Our target is ORF10 of bacteriophage f237, in a sequence from Rheinheimera that may be only one domain of the protein. Here is the target chain: MFSADMLAELKKAKGYSKDAEILEVLPKSTRSIVSEIKSGKRHLTEEQALFIAHECGLNVQWVLVQLAEETAKTEEAKTVWHDLAKKIRRSATAALLAVIVIFGGLNQNSEPSALGV

The binder is a small protein of three helices, and we begin from this sequence: SEEEDKEILKLLKALVDSDDPDAPEVFLTHLSITYQSAIANGEPSQMSKSSLILQALRGAHAALEERKKKKKKQ

Predicted structure:
């Protein structure tokens, strides 16, 4: 889950060990919101995702595309967003590629996370 | 809205299928500007997620069309 991975990135970047510490910095968050994001029942808002991108040094545009894929309401829409993300990866600038590699490496023991799984 | 979501899907497919090698970067630029501007202006109730994405897509396609016109003149 991209939103859950973003919470994990925030914890790593800030050195948090507990989810309760997320509540102190993440805008408009509650204990139930964080729990629901971790379980996949809820997604970050754009404001929350942009906050995390800023704090973690992630590429804002990439974060917005990933969130759009995750929050798309139909499988057709998710597929088209996924295809755009793949096109971006093939044509990405060095800065965008660096964000993709760092995010994937930090998330799963140096393996890139699947951009949807 | 459903109408916005349908147009988003149409424009997104056109962007993915575009022959312009810069199409992804043009879209990302418009997306970033649109979202950051909306956040900086607070919480615009009239600017839903669908409206922001649609604005970014429309801006990107307009820019890509302008690039095609310049190439034809040169």
């Amino acid at each position: 889950m991209f939103s859950a991975d973003m919470l994990a990135e925030l914890k790593k970047a800030k050195g948090y060990s507990k989810d309760a510490e997320i509540l102190e910095v993440l805008p408009k968050s509650t204990r139930s919101i964080v729990s629901e994001i971790k379980s996949g029942k809820r997604h970050l808002t754009e404001e929350q995702a942009l906050f995390i991108a800023h704090e973690c040094g992630l590429n804002v545009q990439w974060v917005l595309v990933q969130l759009a894929e995750e929050t798309a309401k139909t499988e057709e829409a998710k597929t088209v967003w996924h295809d755009l993300a793949k096109k971006i990866r093939r044509s990405a600038t060095a800065a965008l590629l660096a964000v993709i590699v760092i995010f994937g490496g930090l998330n799963q023991n140096s393996e890139p996370s699947a951009l949807g799984v | 809205s459903e109408e916005e979501d349908k147009e988003i899907l149409k424009l997104l497919k056109a962007l993915v299928d575009s022959d312009d090698p810069d199409a992804p970067e043009v879209f990302l630029t418009h997306l970033s500007i649109t979202y950051q501007s909306a956040i900086a202006n607070g919480e615009p109730s009239q600017m839903s997620k669908s409206s922001l994405i649609l604005q970014a897509l429309r801006g990107a396609h307009a820019a890509l069309e302008e690039r095609k016109k310049k190439k034809k003149k040169q």

The site on the target is mostly helical. Its nonpolar surface includes Leu64, Val80, Trp81, Leu84 and Ile88, with charged residues such as Glu46, Glu76 and Lys87 around it. The binder's first helix lies along target residues 76 to 87, its second reaches from Trp81 across to Gln61 and Leu64, and its third meets Glu46 and Trp81. Every structure and every outcome I describe is computed, not measured, so take the effects as likely but unverified.

## Trial 1

Two changes come together: serine 18 to glutamate, in the loop after helix 1, and leucine 28 to threonine, in helix 2. Ser18 makes a backbone hydrogen bond to the target's Lys87, while Leu28 packs against target residues Gln61, Ile88 and Leu96. The pair leaves predicted affinity about level, so the starting design remains the running best. Glu18 has no steady contact, and Thr28 keeps only Gln61, now with a hydrogen bond. Perhaps that polar contact offsets the lost nonpolar packing.

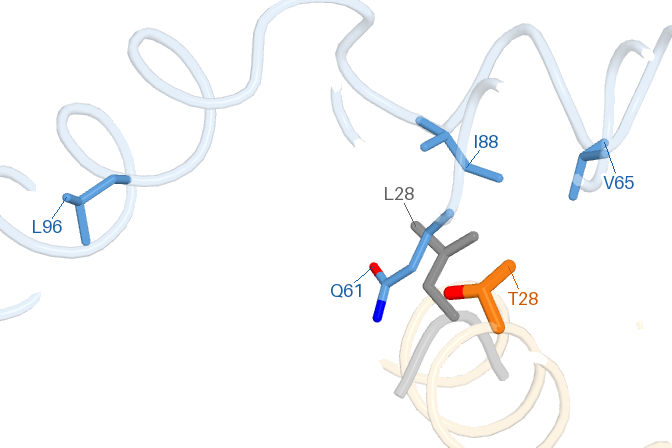
Leucine 28 to threonine, with the old side chain in gray, the new one in orange and target residues Gln61, Val65, Ile88 and Leu96 in blue. Here and below, any dashes link polar atoms that lie close in one sampled model; the text follows the consensus of the predictions, so the two can differ.

## Trial 2

Next, leucine 15 to isoleucine, phenylalanine 27 to tyrosine and isoleucine 39 to alanine. On the target, Leu15 packs against Leu84 and its backbone bonds to Lys87; Phe27 covers Trp81 and Leu84; Ile39 only grazes Leu50. The triple change is a far poorer predicted binder and is dropped. The model finds no dependable placement, so there are no new contacts to read. Tyrosine's hydroxyl may sit badly in a nonpolar patch, but the trial cannot separate the three.

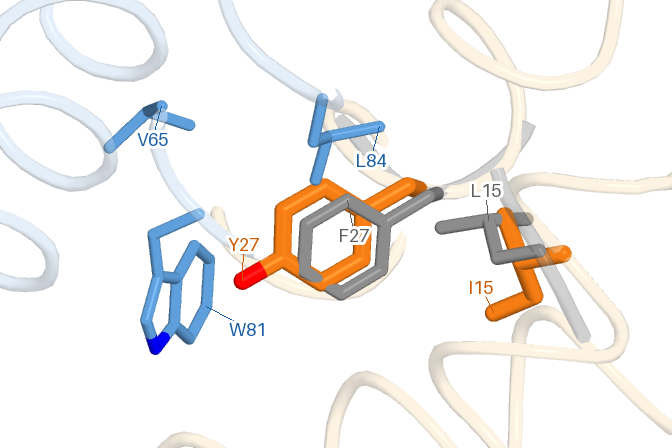
Phenylalanine 27 to tyrosine and leucine 15 to isoleucine, laid onto the earlier design's pose, with target residues Val65, Trp81 and Leu84.

## Trial 3

Now a single change in helix 1: leucine 9 to phenylalanine. Leu9 packs against the target's Glu76, Ala77 and Val80. The prediction shows a gain, and this design becomes the running best. Phe9 touches the same three residues, so the likely benefit is a larger nonpolar surface over them. The gain comes even though the binder's Lys13 loses its salt bridge with Glu76.

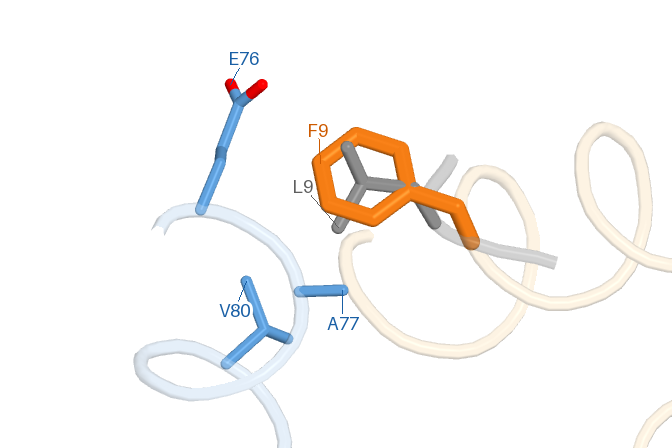
Leucine 9 to phenylalanine, beside target residues Glu76, Ala77 and Val80.

## Trial 4

We return to two familiar positions: leucine 15 to methionine and phenylalanine 27 to leucine, plus glutamine 46 to histidine in a loop. Leu15 packs on the target's Leu84, Phe27 on Trp81 and Leu84, and Gln46 touches nothing steadily. Predicted affinity falls heavily, and the running best stands. Again no reliable pose emerges. Leucine is nonpolar but lacks phenylalanine's ring, which may matter beside Trp81, though the blame could lie with any of the three.

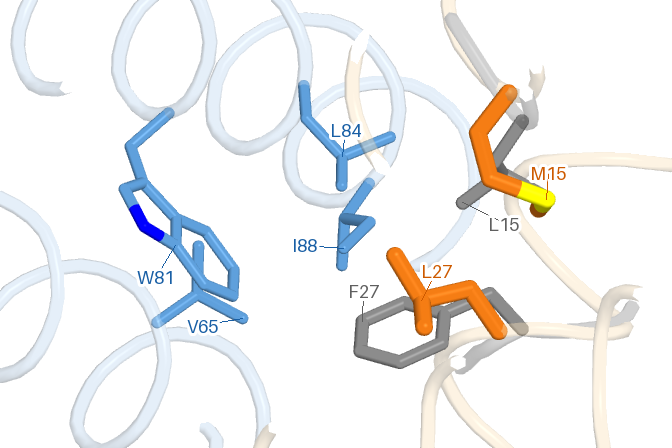
Phenylalanine 27 to leucine and leucine 15 to methionine, near target residues Val65, Trp81, Leu84 and Ile88.

## Trial 5

Further along helix 2, leucine 31 becomes arginine and tyrosine 35 becomes histidine. Leu31 packs against the target's Gln61 and Leu64; Tyr35 rests on Leu50 and Val60. The double change comes out far behind in the prediction, and we set it aside. The interface is no longer placed with any confidence. A likely reason is that both new side chains are more polar, facing a largely nonpolar surface, but their shares cannot be divided.

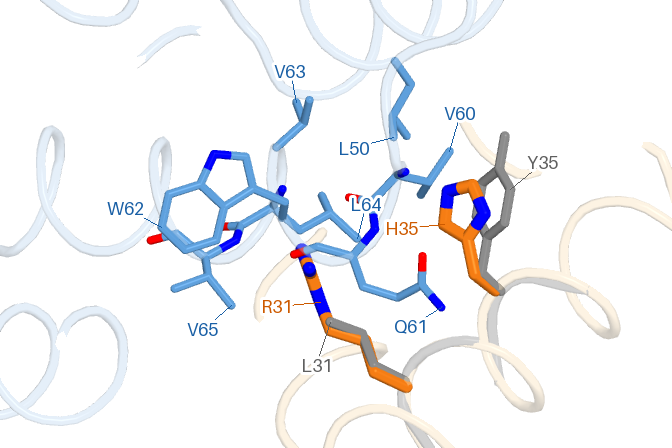
Leucine 31 to arginine and tyrosine 35 to histidine, laid onto the earlier design's pose, with target residues Leu50, Val60, Gln61, Trp62, Val63, Leu64 and Val65.

## Trial 6

In helix 1, aspartate 5 changes to glutamate and leucine 12 to arginine. Asp5 forms a salt bridge with the target's Lys73, and Leu12 packs on Val80 and Trp81. Together they are expected to reduce affinity greatly, so the running best is unchanged. No trustworthy pose remains. Glutamate keeps the negative charge, so the charged arginine against nonpolar residues is the likelier culprit, though this is not isolated.

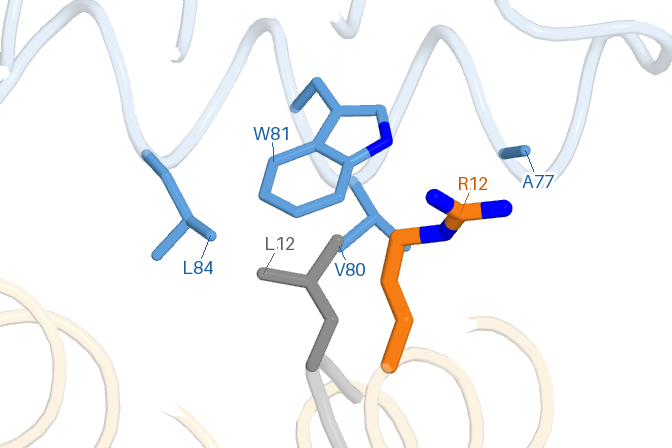
Leucine 12 to arginine, facing target residues Ala77, Val80, Trp81 and Leu84.

## Trial 7

Three changes: leucine 15 to valine, phenylalanine 27 to glutamine and lysine 49 to isoleucine. Leu15 and Phe27 touch the target as before. Lys49, in helix 3, packs on Glu46 and Ala68, with a salt bridge to Glu46 and a hydrogen bond to Thr71. The result is another large predicted loss, and nothing is carried forward. The binding position is too uncertain to interpret. Glutamine's polarity beside Trp81 and Leu84 is one plausible problem; the effect of Ile49 stays hidden.

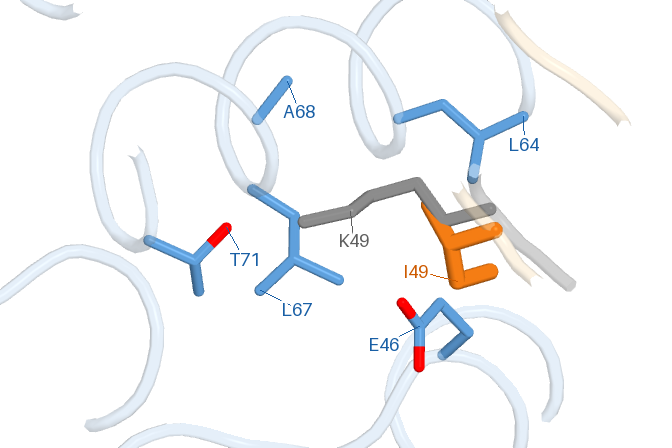
Lysine 49 to isoleucine, laid onto the earlier design's pose, with target residues Glu46, Leu64, Leu67, Ala68 and Thr71.

## Trial 8

This pair is leucine 28 to phenylalanine and lysine 49 to leucine. Leu28 now packs only on the target's Ile88, while Lys49 has the polar contacts just described. The pair is a better predicted binder and becomes the running best. Phe28 reaches Asn59, Gln61, Trp62, Val65, Ile88 and Leu96. Leu49 gives up the salt bridge but packs on Glu46, Leu64, Leu67 and Ala68, with a backbone hydrogen bond to Glu46. Wider nonpolar contact probably helps, though the two contributions remain unseparated.

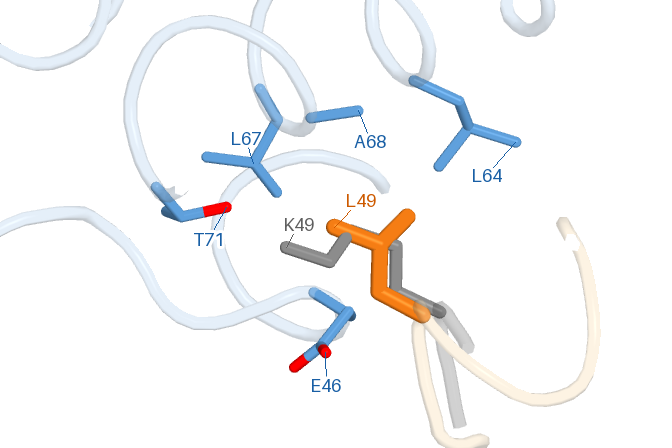
Lysine 49 to leucine, among target residues Glu46, Leu64, Leu67, Ala68 and Thr71.

## Trial 9

One change in helix 3: serine 50 to asparagine. Ser50 has no steady contact with the target. Predicted affinity hardly moves, and the running best stays. Asn50 finds no contact either, which fits a swap of one polar residue for another away from the interface.

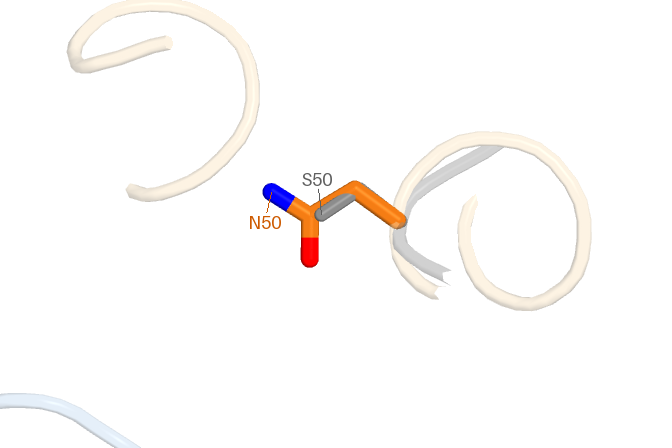
Serine 50 to asparagine, with no target residue close enough to be drawn.

## Trial 10

Three tyrosines arrive at once, replacing phenylalanine 9, leucine 12 and leucine 49. Phe9 covers the target's Glu76, Ala77 and Val80; Leu12 covers Val80 and Trp81; Leu49 covers Glu46, Leu64, Leu67 and Ala68. The trio ranks far behind in the prediction and is not kept. The modelled complex loses its definite arrangement. Added bulk and hydroxyl groups at nonpolar contacts may be to blame, but no single tyrosine can be singled out.

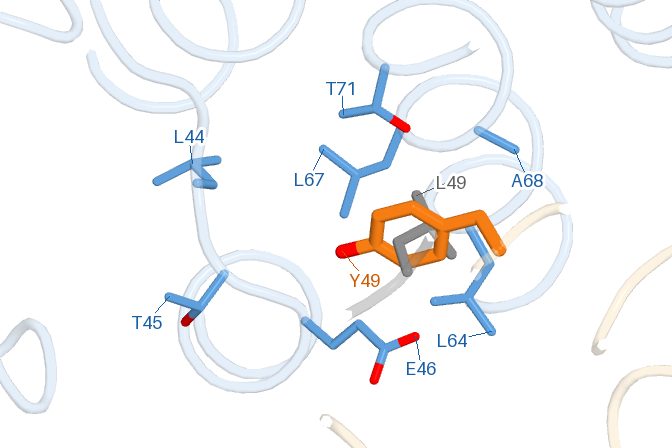
Leucine 49 to tyrosine, near target residues Leu44, Thr45, Glu46, Leu64, Leu67, Ala68 and Thr71.

## Trial 11

At the end of helix 1, aspartate 17 changes to asparagine. Asp17 has no steady target contact. The prediction is essentially a tie, so the change is not carried forward. Asn17 makes no steady contact either; removing a charge here seems to matter little.

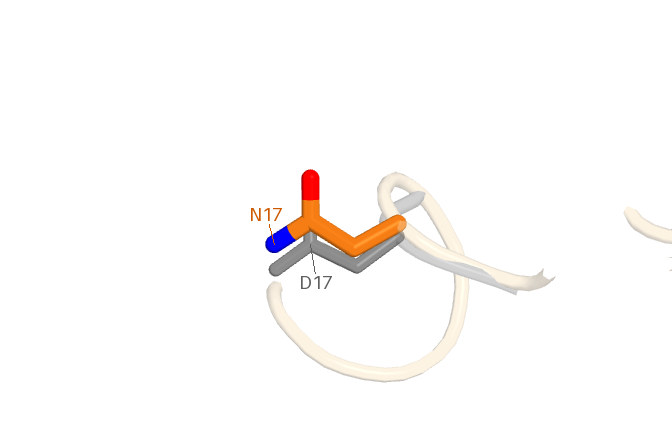
Aspartate 17 to asparagine, with no target residue close enough to be drawn.

## Trial 12

Back in helix 2, phenylalanine 28 changes to isoleucine. Phe28 has that broad set of six target contacts. Even so, predicted affinity is about the same, and phenylalanine stays in the running best. Ile28 keeps only Gln61 and Ile88. It is smaller but still nonpolar, which may be enough here; the lost contacts alone would suggest a bigger effect.

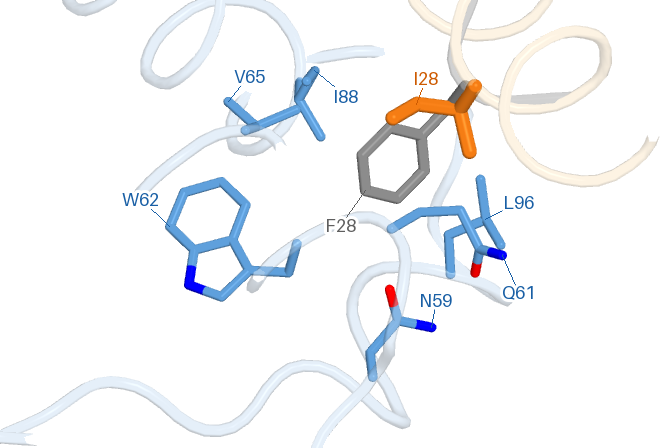
Phenylalanine 28 to isoleucine, with target residues Asn59, Gln61, Trp62, Val65, Ile88 and Leu96.

## Trial 13

Three changes again: phenylalanine 9 back to leucine, aspartate 17 to asparagine and methionine 47 to isoleucine. Phe9 packs on the target's Glu76, Ala77 and Val80, Asp17 touches nothing steadily, and Met47, in a loop, just brushes Glu46. Together they are expected to enhance affinity, and all three enter the running best. Leu9 keeps the same three contacts, Asn17 grazes Lys87, and Ile47 packs on Leu50. That new nonpolar contact may contribute. Asparagine 17 alone made no difference earlier, but the trial does not assign the gain.

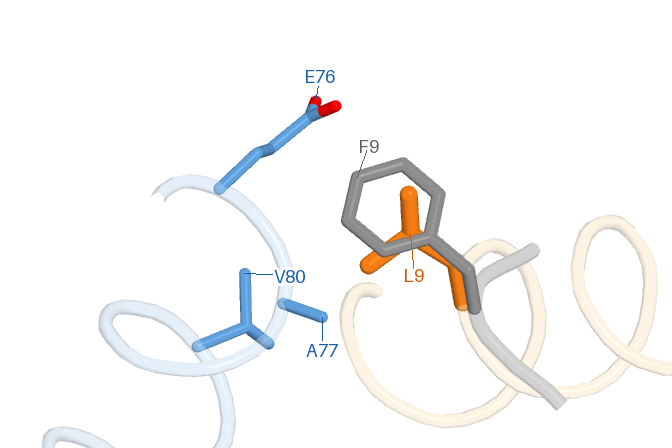
Phenylalanine 9 to leucine, beside target residues Glu76, Ala77 and Val80.

## Trial 14

In helix 2, serine 32 changes to glycine. Ser32 packs on the target's Gln61. The variant comes out level in the prediction, and serine stays. Gly32 only skims Gln61, as expected with no side chain to offer, so that contact probably carries little weight.

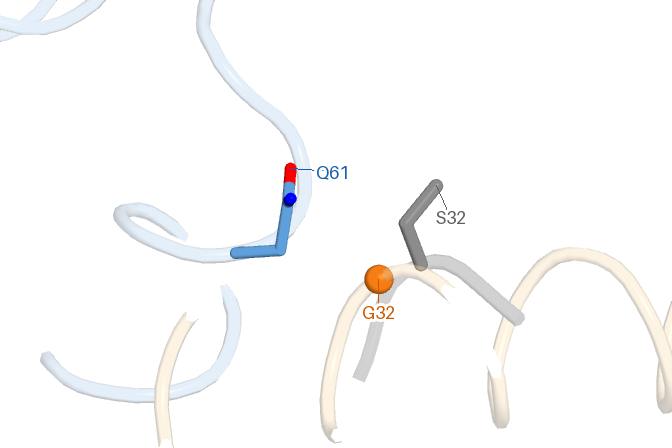
Serine 32 to glycine, next to target residue Gln61.

## Trial 15

Near the start of helix 2, aspartate 22 changes to alanine. Asp22 has a marginal contact with the target's Thr93. There is no real predicted gain or loss, and the running best holds. Ala22 drops the contact, which was slight to begin with.

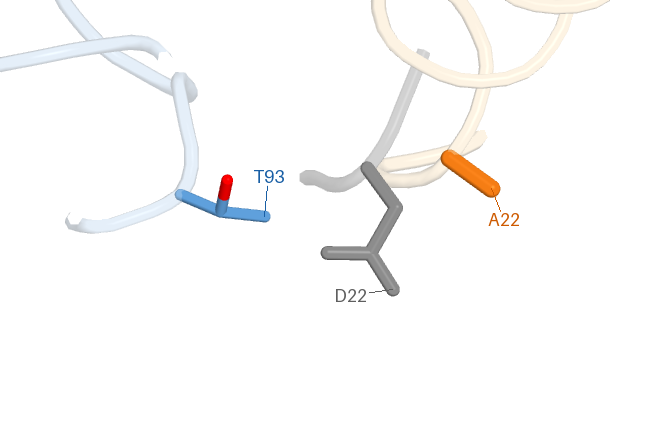
Aspartate 22 to alanine, near target residue Thr93.

## Trial 16

In the middle of helix 1, lysine 13 changes to proline. Lys13 packs on the target's Val80 and holds a salt bridge with Glu76. This time there is a plain predicted loss, so lysine remains. Pro13 still touches Val80, but the salt bridge is gone and neighboring Leu9 loses Glu76 and Val80. Proline fits poorly inside a helix, which probably explains much of this.

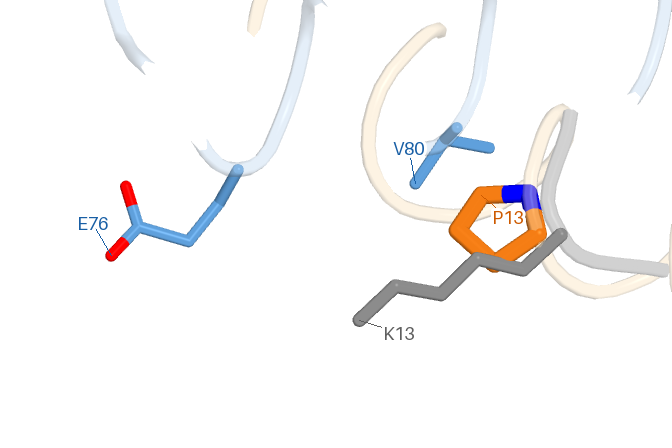
Lysine 13 to proline, beside target residues Glu76 and Val80.

## Trial 17

Two changes: leucine 9 to phenylalanine once more, and phenylalanine 28 to tyrosine. Leu9 has its usual three target contacts; Phe28 packs on Gln61, Trp62, Ile88 and Leu96, with a backbone hydrogen bond to Gln61. The pair is a much poorer predicted binder and goes no further. Phe9 keeps its contacts, while Tyr28 packs on Gln61, Val65, Leu84 and Ile88 without the backbone bond. Tyrosine's added polarity may hurt, but the contacts do not fully explain so large a drop.

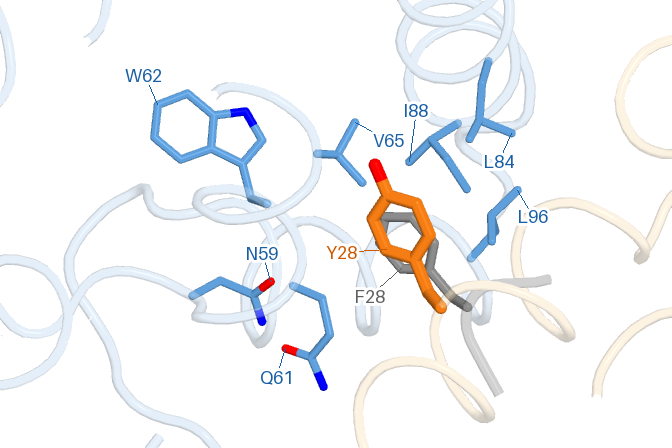
Phenylalanine 28 to tyrosine, with target residues Asn59, Gln61, Trp62, Val65, Leu84, Ile88 and Leu96.

## Trial 18

Finally, two changes in helix 3: histidine 61 to lysine and lysine 71 to arginine. Neither old residue touches the target steadily. Predicted affinity stays where it was, and the running best is kept. The new residues make no steady contact either, consistent with polar swaps away from the interface.

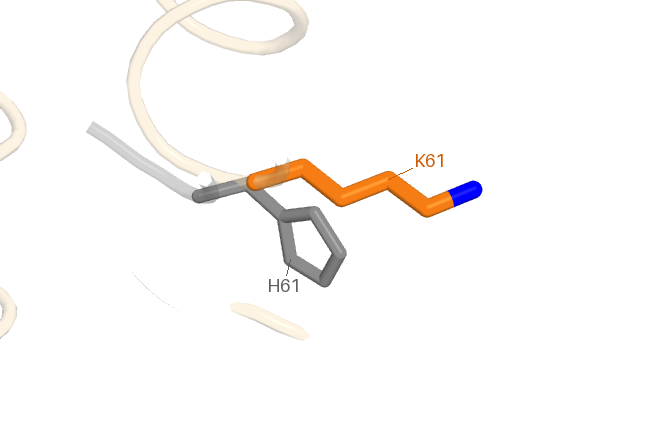
Histidine 61 to lysine, with no target residue close enough to be drawn.

## What this target wants

The overall best is the design from trial 13, predicted to bind far better than the start. It differs at four positions: asparagine 17, phenylalanine 28, isoleucine 47 and leucine 49. Its sequence is: SEEEDKEILKLLKALVNSDDPDAPEVFFTHLSITYQSAIANGEPSQISLSSLILQALRGAHAALEERKKKKKKQ

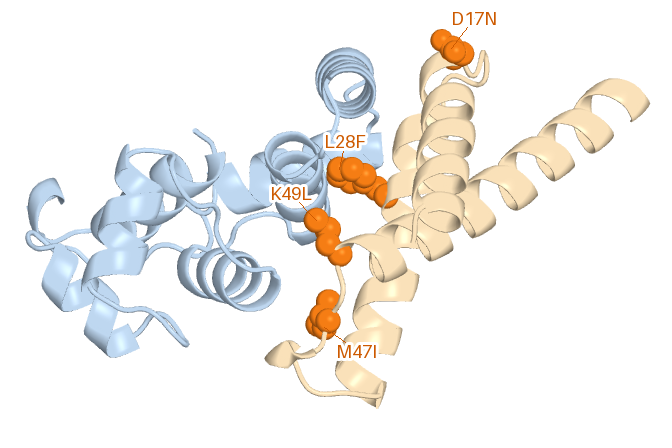
The whole final complex, with the target in pale blue, the binder in pale orange and the side chains that differ from the start as orange spheres.

The predictions favor a binder that meets this target with nonpolar side chains. In helix 1, position 9 accepts leucine or phenylalanine over Glu76, Ala77 and Val80. Leucine 12 belongs against Val80 and Trp81; arginine and tyrosine there appear only in failing combinations. Leucine 15 and phenylalanine 27 both meet Leu84, and every combination that alters them does badly. Because they always change together, caution with both is wiser than a verdict on either.

In helix 2, position 28 tolerates isoleucine as well as phenylalanine, and even threonine ties in the earlier background, but tyrosine appears in a large predicted loss. Leucine 31 and tyrosine 35 are best left alone, since their joint replacement with more polar residues fares badly. At position 49, leucine suits the patch formed by Leu64, Leu67 and Ala68, and isoleucine 47 adds contact with Leu50, though both arrive in groups.

Charge has a smaller place. Lysine 13 can pair with Glu76, yet the design improves in trial 3 without that bridge; the clearer warning is against proline there. Positions 17, 22, 32 and 50 look permissive for the changes tried, so they offer room to adjust other properties. What to avoid, on these predictions, is placing charge or extra polarity against the nonpolar surface, or disturbing several of its contacts at once.